# Refining a Protein Binder Against a Trigger Factor Domain

The target is the trigger factor ribosome-binding bacterial domain-containing protein from Candidatus Pacearchaeota archaeon.

Target sequence: MKEKIKARFVFEILGRPPEFVTENLKEHVKKLEDVEGVTVLEKVIHEPKLLDKEKIYKKEGEKKSQIEESNTKELYTSFAEVEVEVTDLTLLFVISFRHLPCHVEIIKPDEFKLKNFDLSNILTELVSKLHKYDEVAKVLTLENQNLTQRLNSILQEKKIKVEEVKRD

Starting design: NSDFNRAFFSSGGGPRVEIDRETGDVIEFLFPRSAAREVVELIDRFQDIIDDLDDDDDDEIREILLELLAIEAALILIRALRR

In silico complex, binder last:
Amino acid sequence: MKEKIKARFVFEILGRPPEFVTENLKEHVKKLEDVEGVTVLEKVIHEPKLLDKEKIYKKEGEKKSQIEESNTKELYTSFAEVEVEVTDLTLLFVISFRHLPCHVEIIKPDEFKLKNFDLSNILTELVSKLHKYDEVAKVLTLENQNLTQRLNSILQEKKIKVEEVKRD
Amino acid sequence: NSDFNRAFFSSGGGPRVEIDRETGDVIEFLFPRSAAREVVELIDRFQDIIDDLDDDDDDEIREILLELLAIEAALILIRALRR
Repeated sequence: MKEKIKARFVFEILGRPPEFVTENLKEHVKKLEDVEGVTVLEKVIHEPKLLDKEKIYKKEGEKKSQIEESNTKELYTSFAEVEVEVTDLTLLFVISFRHLPCHVEIIKPDEFKLKNFDLSNILTELVSKLHKYDEVAKVLTLENQNLTQRLNSILQEKKIKVEEVKRD
Repeated sequence: NSDFNRAFFSSGGGPRVEIDRETGDVIEFLFPRSAAREVVELIDRFQDIIDDLDDDDDDEIREILLELLAIEAALILIRALRR
């Protein structure tokens, strides 16, 4: 007897402007709806809310400046809550690895039995994904270093030019 | 479209940072909650620097700062996923 699996995902996004936050969340959920073997039972896409920088920055009231006086563009956060029914447990892992929900809850059934083969495949895919992230981090670190060196060189040239003009 | 930012997560999803080069706006930013403080601090610091640039300042400096912001944000997100 094969039971369908019910689960709930939460997806979070931070960005601006708020219209793009909502659009990207809707598109993210739509991609999930298109996956074979996945049925979306319920979806709630929350309206974007202005990110409360005061709660994030301050530990003990050490806010540098009022949020309203900041020249920083406003950031918005939003969530999508999606309840799904899937035909196969491995689909939950595929969704989690591909779409990166911040929360996964398996509602039904209470317990699963997995074959060693299936569990091995899941673990292998997870490890492969972690290795890919490690590779990406190395590339980005090198690019960060290169761009920082280039920026410092440009700033030194600018400083030298300013001094030459001001000197007699 | 920010091809540089998307190249690292081209397998159909995952954390990414996308910045509109014309406006400097952060367009899309999927993040783990545990990284929220670091990301906000980073964005505020870079935005303050970029906003302080004079109108006559080198567009190259602005572009490099935006690229550094995108790269550093992506590194924060990747490290948060590994925690």

Every structure and every verdict on binding below was computed; nothing was measured in a laboratory.

## F29Y + R33Y

The first candidate changed two binder residues. F29, in the second strand, packed on target L14 and shared a backbone-to-backbone hydrogen bond with it. R33, in the first helix, formed a salt bridge with target E12.

Here F29Y + R33Y was predicted to keep binding about steady, so the starting design remained the working design. Y29 only grazed target E12, I13 and L14, while Y33 still packed on E12 but without a charge to pair with it. New contacts elsewhere, including I61 against target L155, may have offset those losses.

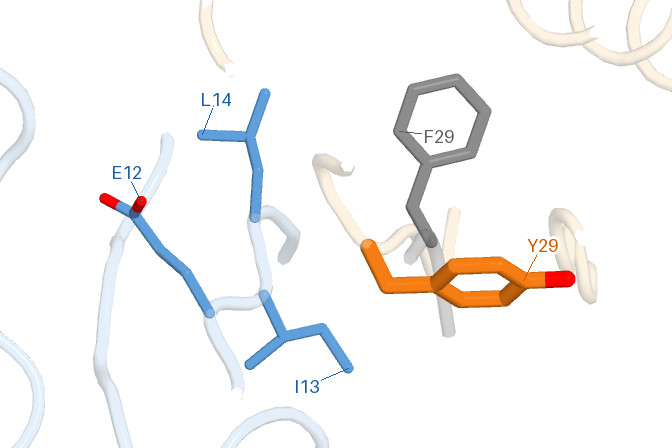
F29Y, with the old side chain in gray, the new one in orange and target residues E12, I13 and L14 in blue. Throughout, dashed lines are the polar contacts of just the one model drawn; the text goes by what most predictions agree on, which may be fewer bonds.

## F8Y + V40P

F8, in a binder loop, packed on target L140. V40, in the first helix, packed on target K53 and I56.

Predicted binding affinity following F8Y + V40P turned out roughly unchanged, and the working design stood. Y8 lost its steady contact with the target, but neighboring F9 now packed on target V136. P40 moved to target L14 and L51. One apolar contact seems to have stood in for another.

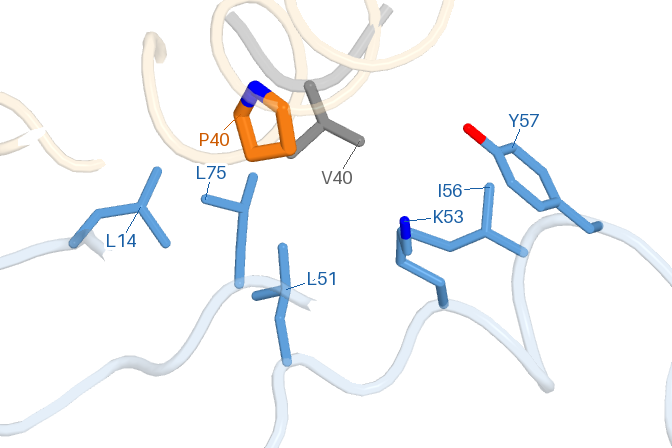
V40P, drawn with target residues L14, L51, K53, I56, Y57 and L75.

## F31V + D44E

F31, in the loop after the second strand, packed on target I13 and L14. D44, in the first helix, made a salt bridge with target K53 and a hydrogen bond to target Y57.

What the F31V + D44E candidate did to predicted binding, relative to the working design, was essentially nothing, and it was set aside. V31 kept only L14. E44 kept the bond to Y57 and packed on T72, but lost the salt bridge. The whole binder also shifted in the model, so these contacts can't be weighed one by one.

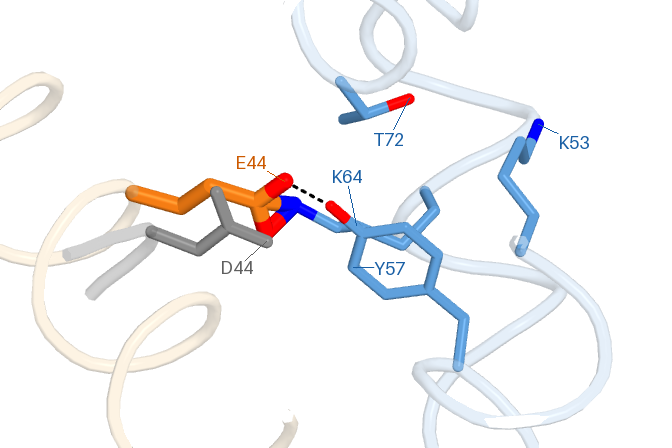
D44E, drawn with target residues K53, Y57, K64 and T72.

## F4N + R37F + L65M + L68A

F4, in a loop, had no steady contact. R37, in the first helix, packed on target I56 with its charge close to that of target K59. In the second helix, L65 lightly touched target L151, and L68 packed on target N144 and L147.

Here the four changes together were predicted to lower binding greatly, and none was kept. The model could not place this binder reliably, so there are no new contacts to interpret. Trimming L68 to alanine removes apolar surface, which may have contributed, but the candidate can't separate the four.

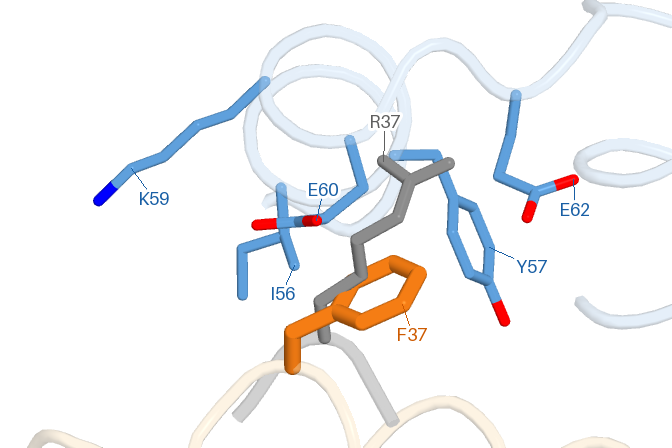
R37F, drawn with target residues I56, Y57, K59, E60 and E62.

## F4G + G13T + I61A + I78T

F4 again touched nothing steadily, and G13, in a loop, only brushed target R98. In the second helix, I61 packed on target L151 and I154, and I78 on target Y133 and A137.

Predicted binding affinity following this set turned out lower, and the working design was retained. A61 just skimmed L151, I154 and L155, and T78 kept Y133 but not A137. The backbone of T13 gained a hydrogen bond to Y133. Smaller or more polar side chains at 61 and 78 probably cost apolar packing, though their shares are unknown.

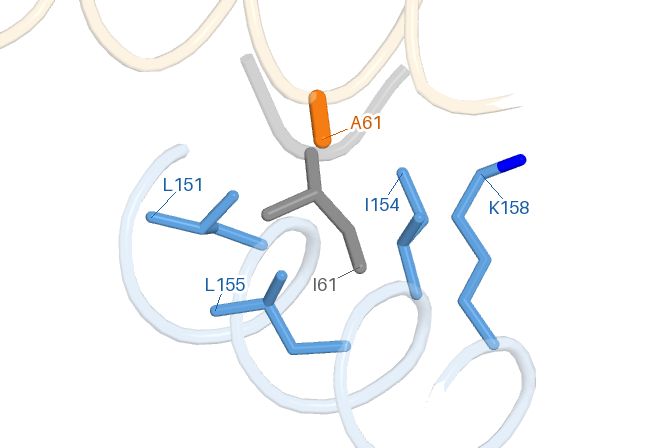
I61A, drawn with target residues L151, I154, L155 and K158.

## G12P + Q47R + L68A + L75H

G12, in a loop, lightly touched target R98. Q47, in the first helix, hydrogen-bonded to target R16. L68 packed on target N144 and L147, and L75, further along the second helix, on target A137 and L140.

What this candidate did to predicted binding, relative to the working design, was reduce it severely, so it went no further. Once more no trustworthy placement emerged, leaving the contacts silent on the cause. Histidine is more polar than leucine and may suit the apolar surface around L75 poorly, but that is only one possibility among four changes.

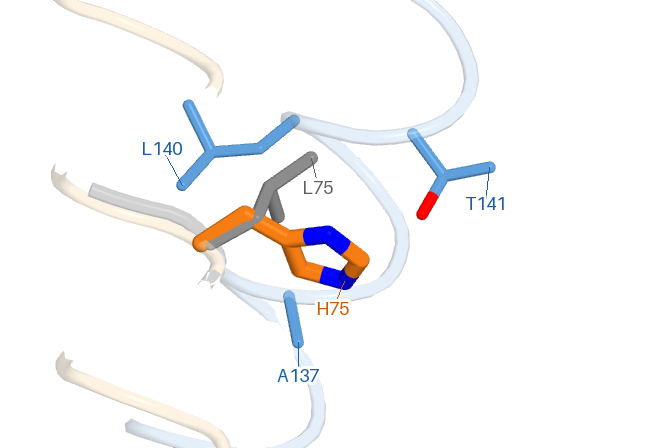
L75H, drawn with target residues A137, L140 and T141.

## F8P + E28V

F8 packed on target L140. E28, in the second strand, lay against target I13 and N24.

Here F8P + E28V was predicted to raise binding greatly, and both changes entered the working design. P8 had no steady contact, while V28 formed a backbone-to-backbone hydrogen bond with target L14. Elsewhere, F9 packed on target V136 and R16 hydrogen-bonded to target H28. Replacing a charged side chain with an apolar one beside I13 may have helped, but the two changes were never separated.

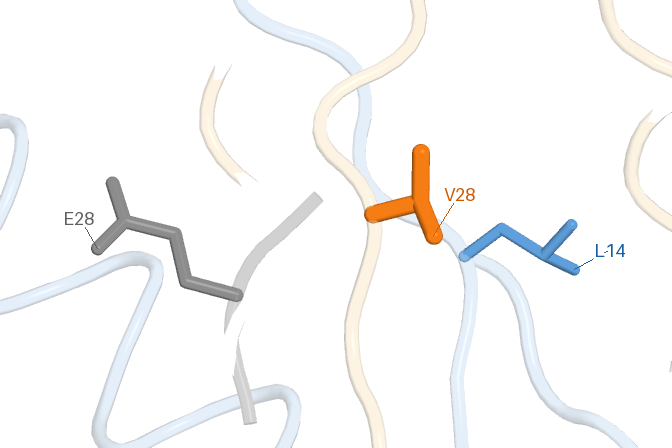
E28V, with the old binder laid onto the new pose and target residue L14 drawn.

## D54E + L68P

In the new working design, D54, in the loop between the helices, touched nothing steadily. L68 still packed on target N144 and L147.

Predicted binding affinity following D54E + L68P turned out far lower, and the working design was unchanged. E54 also lacked contact, while P68 merely grazed N144 and L147. The salt bridge between E60 and target R150 vanished, and E67 came close to target E143, a like charge. Proline fits poorly within a helix, which makes L68P the likelier cause.

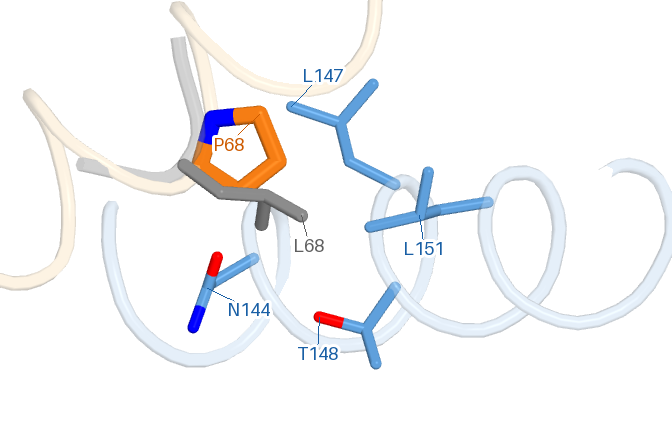
L68P, drawn with target residues N144, L147, T148 and L151.

## F29V + V39I + V40I + L65W

F29 now packed on target I13, N24, L25 and H28. In the first helix, V39 packed on target L14, and V40 on L14, L51, I56, Y57 and L75. L65 packed on target L151.

What this candidate did to predicted binding, relative to the working design, was next to nothing, so it was not adopted. V29 and I39 made only light contacts, I40 kept L51 and L75, and W65 stayed on L151. All four replacements were apolar, which may be why the surface tolerated them.

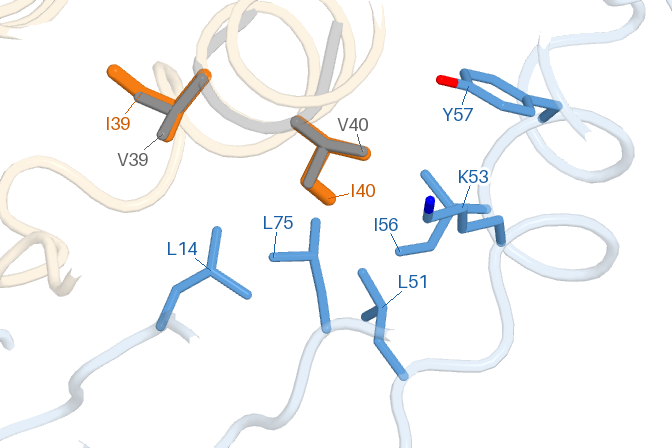
V40I and V39I, drawn with target residues L14, L51, K53, I56, Y57 and L75.

## I27V + I71Y

I27, in the second strand, packed on target I13, F20, V21 and N24. I71, in the second helix, packed on target L140, E143 and N144.

Here I27V + I71Y was predicted to keep binding nearly steady, and the working design carried on. V27 held all four contacts, and Y71 exchanged N144 for L147. Both replacements kept enough apolar surface to preserve most of the packing, a plausible reason for the small effect.

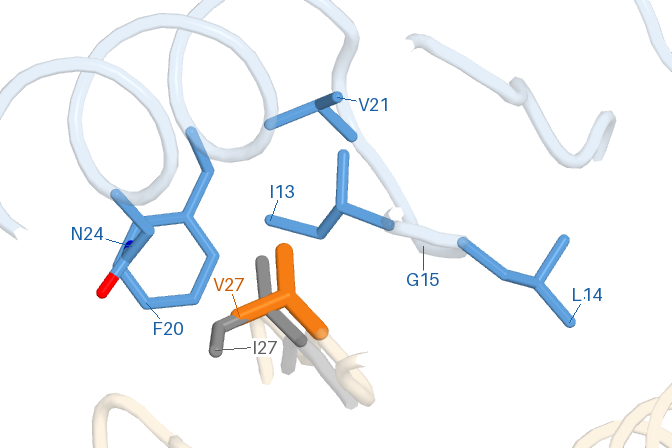
I27V, drawn with target residues I13, L14, G15, F20, V21 and N24.

## D20F + I43Y + D58Q + I71R

D20, in the first strand, lightly touched target F20. I43, in the first helix, packed on target L75. D58, in a loop, formed a salt bridge with target K158, and I71 packed on L140, E143 and N144.

Predicted binding affinity following these four changes turned out lower, and all were dropped. Y43 gained hydrogen bonds to target R16 and the backbone of K73, and R71 gained a salt bridge with E143. But F20 on the binder made no steady contact, and uncharged Q58 could not replace the salt bridge to K158. That loss may have mattered, though the blame can't be divided.

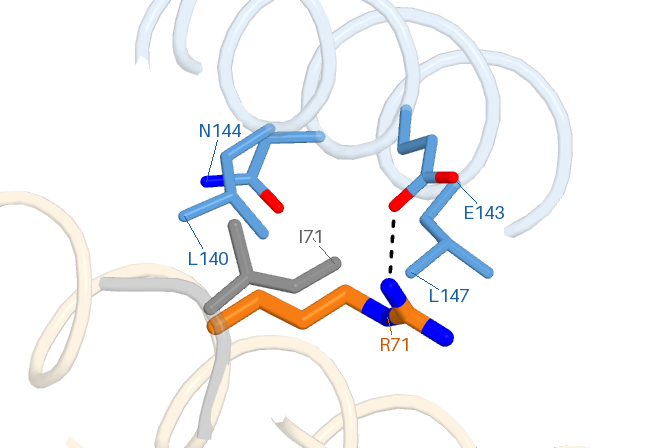
I71R, drawn with target residues L140, E143, N144 and L147.

## G13Y + V28F + R37K + E67D

G13 brushed target F97 and R98. V28 held its backbone bond with target L14, R37 packed on target I56, and E67, in the second helix, packed on target L147.

What this candidate did to predicted binding, relative to the working design, was reduce it, and the working design stayed put. Y13 packed on R98, F28 kept the backbone bond and K37 kept I56, but the shorter D67 only skimmed L147. Contacts from R33, V39 and V40 also disappeared. The contacts do not show which change was responsible.

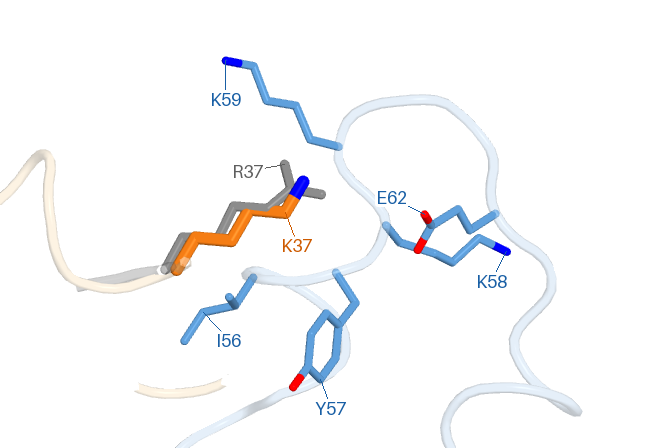
R37K, drawn with target residues I56, Y57, K58, K59 and E62.

## G13E + I27A + A36R + R82L

G13 again made only light contact. I27 packed on target I13, F20, V21 and N24. A36, in the first helix, touched nothing steadily, and R82, near the end of the second, formed a salt bridge with target D134.

Here the four changes were predicted to raise binding, and all were carried into the working design. E13 paired with target K129 and R36 with target E12. A27 kept I13, F20 and N24, while L82 gave up its salt bridge to pack on L130, Y133 and D134. Two new pairs of opposite charges may explain part of the gain, but no single change can claim it.

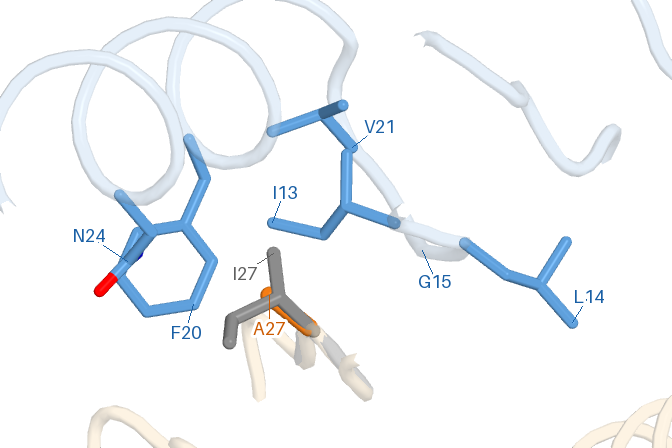
I27A, drawn with target residues I13, L14, G15, F20, V21 and N24.

## E13K + F31G + D44V + E72G

E13 now paired with target K129. F31 packed on target L100, P101 and C102, D44 held a salt bridge with K53, and E72, in the second helix, packed on target N144.

Predicted binding affinity following this set turned out much the same, and the working design was kept. K13 only brushed R98, G31 and V44 made light contacts, and G72 made none. P32 and L81 picked up packing on C102 and L100, which may have compensated.

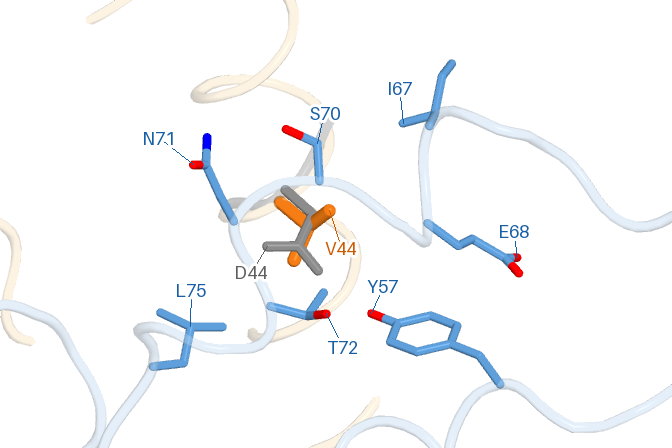
D44V, drawn with target residues Y57, I67, E68, S70, N71, T72 and L75.

## E13R + D20E + L30M + R79E

E13 paired with target K129, and D20 packed on target F20. L30, in the loop after the second strand, packed on target E12 and L14 and shared a backbone-to-backbone bond with E12. R79, in the second helix, scarcely met target T141.

What this candidate did to predicted binding, relative to the working design, was make no real difference, so it was passed over. R13 sat near the like charge of K129, though its backbone bonded to Y133. E20 and M30 kept their predecessors' contacts, consistent with their similar chemistry, and E79 made none.

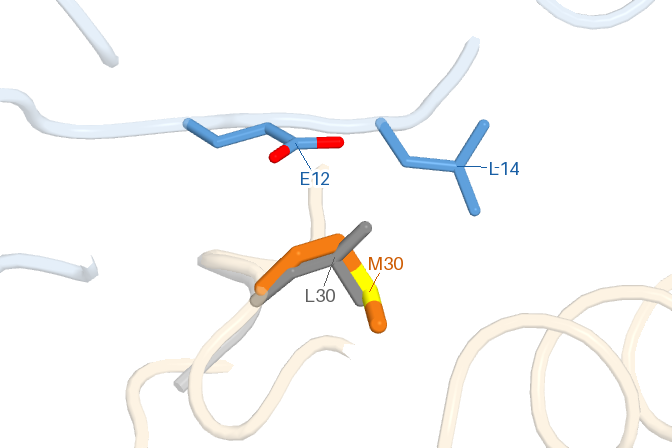
L30M, drawn with target residues E12 and L14.

## The best design

The best candidate was G13E + I27A + A36R + R82L, built on F8P + E28V. Its binding was predicted to be far stronger than the starting design's.

Final design: NSDFNRAPFSSGEGPRVEIDRETGDVAVFLFPRSARREVVELIDRFQDIIDDLDDDDDDEIREILLELLAIEAALILIRALLR

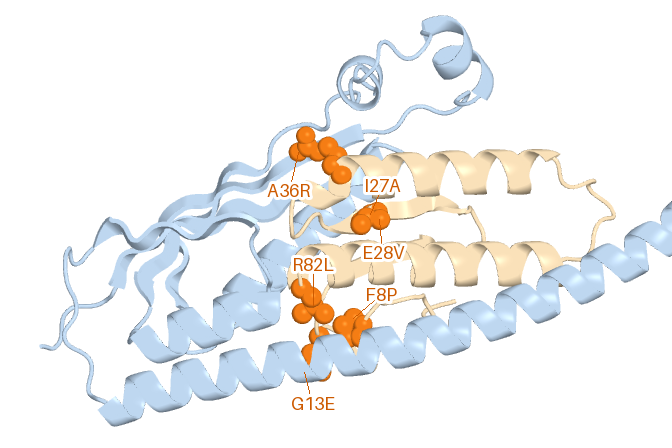
The whole final complex, with the target in pale blue, the binder in pale orange and the side chains that differ from the start as orange spheres.

## What this target wants from a binder

The predictions favor an apolar face on the second helix. I61, I64, L68, I71, L75 and I78 lie against a target surface that includes Y133, A137, L140, L147 and L151. Avoid shrinking L68 or putting proline there: every candidate that changed it fared far worse, though always alongside other changes. Polar or smaller residues at 61, 75 and 78 also look risky, on less certain evidence. Position 71 accepted tyrosine.

The second strand pairs with the target's backbone through V26 and V28, and L30 continues the pattern just beyond it. Valine at 28 came with the largest gain, while phenylalanine appeared in a weaker set. Position 27 tolerated valine and alanine, and position 29 tyrosine and valine.

Charges should complement the target: R33 and R36 face E12, E60 faces R150, and D44 faces K53. Not every pair seems essential, since candidates that lost the one at 13 or 44 held steady. A visible contact is a reason to test a position, not proof that it matters.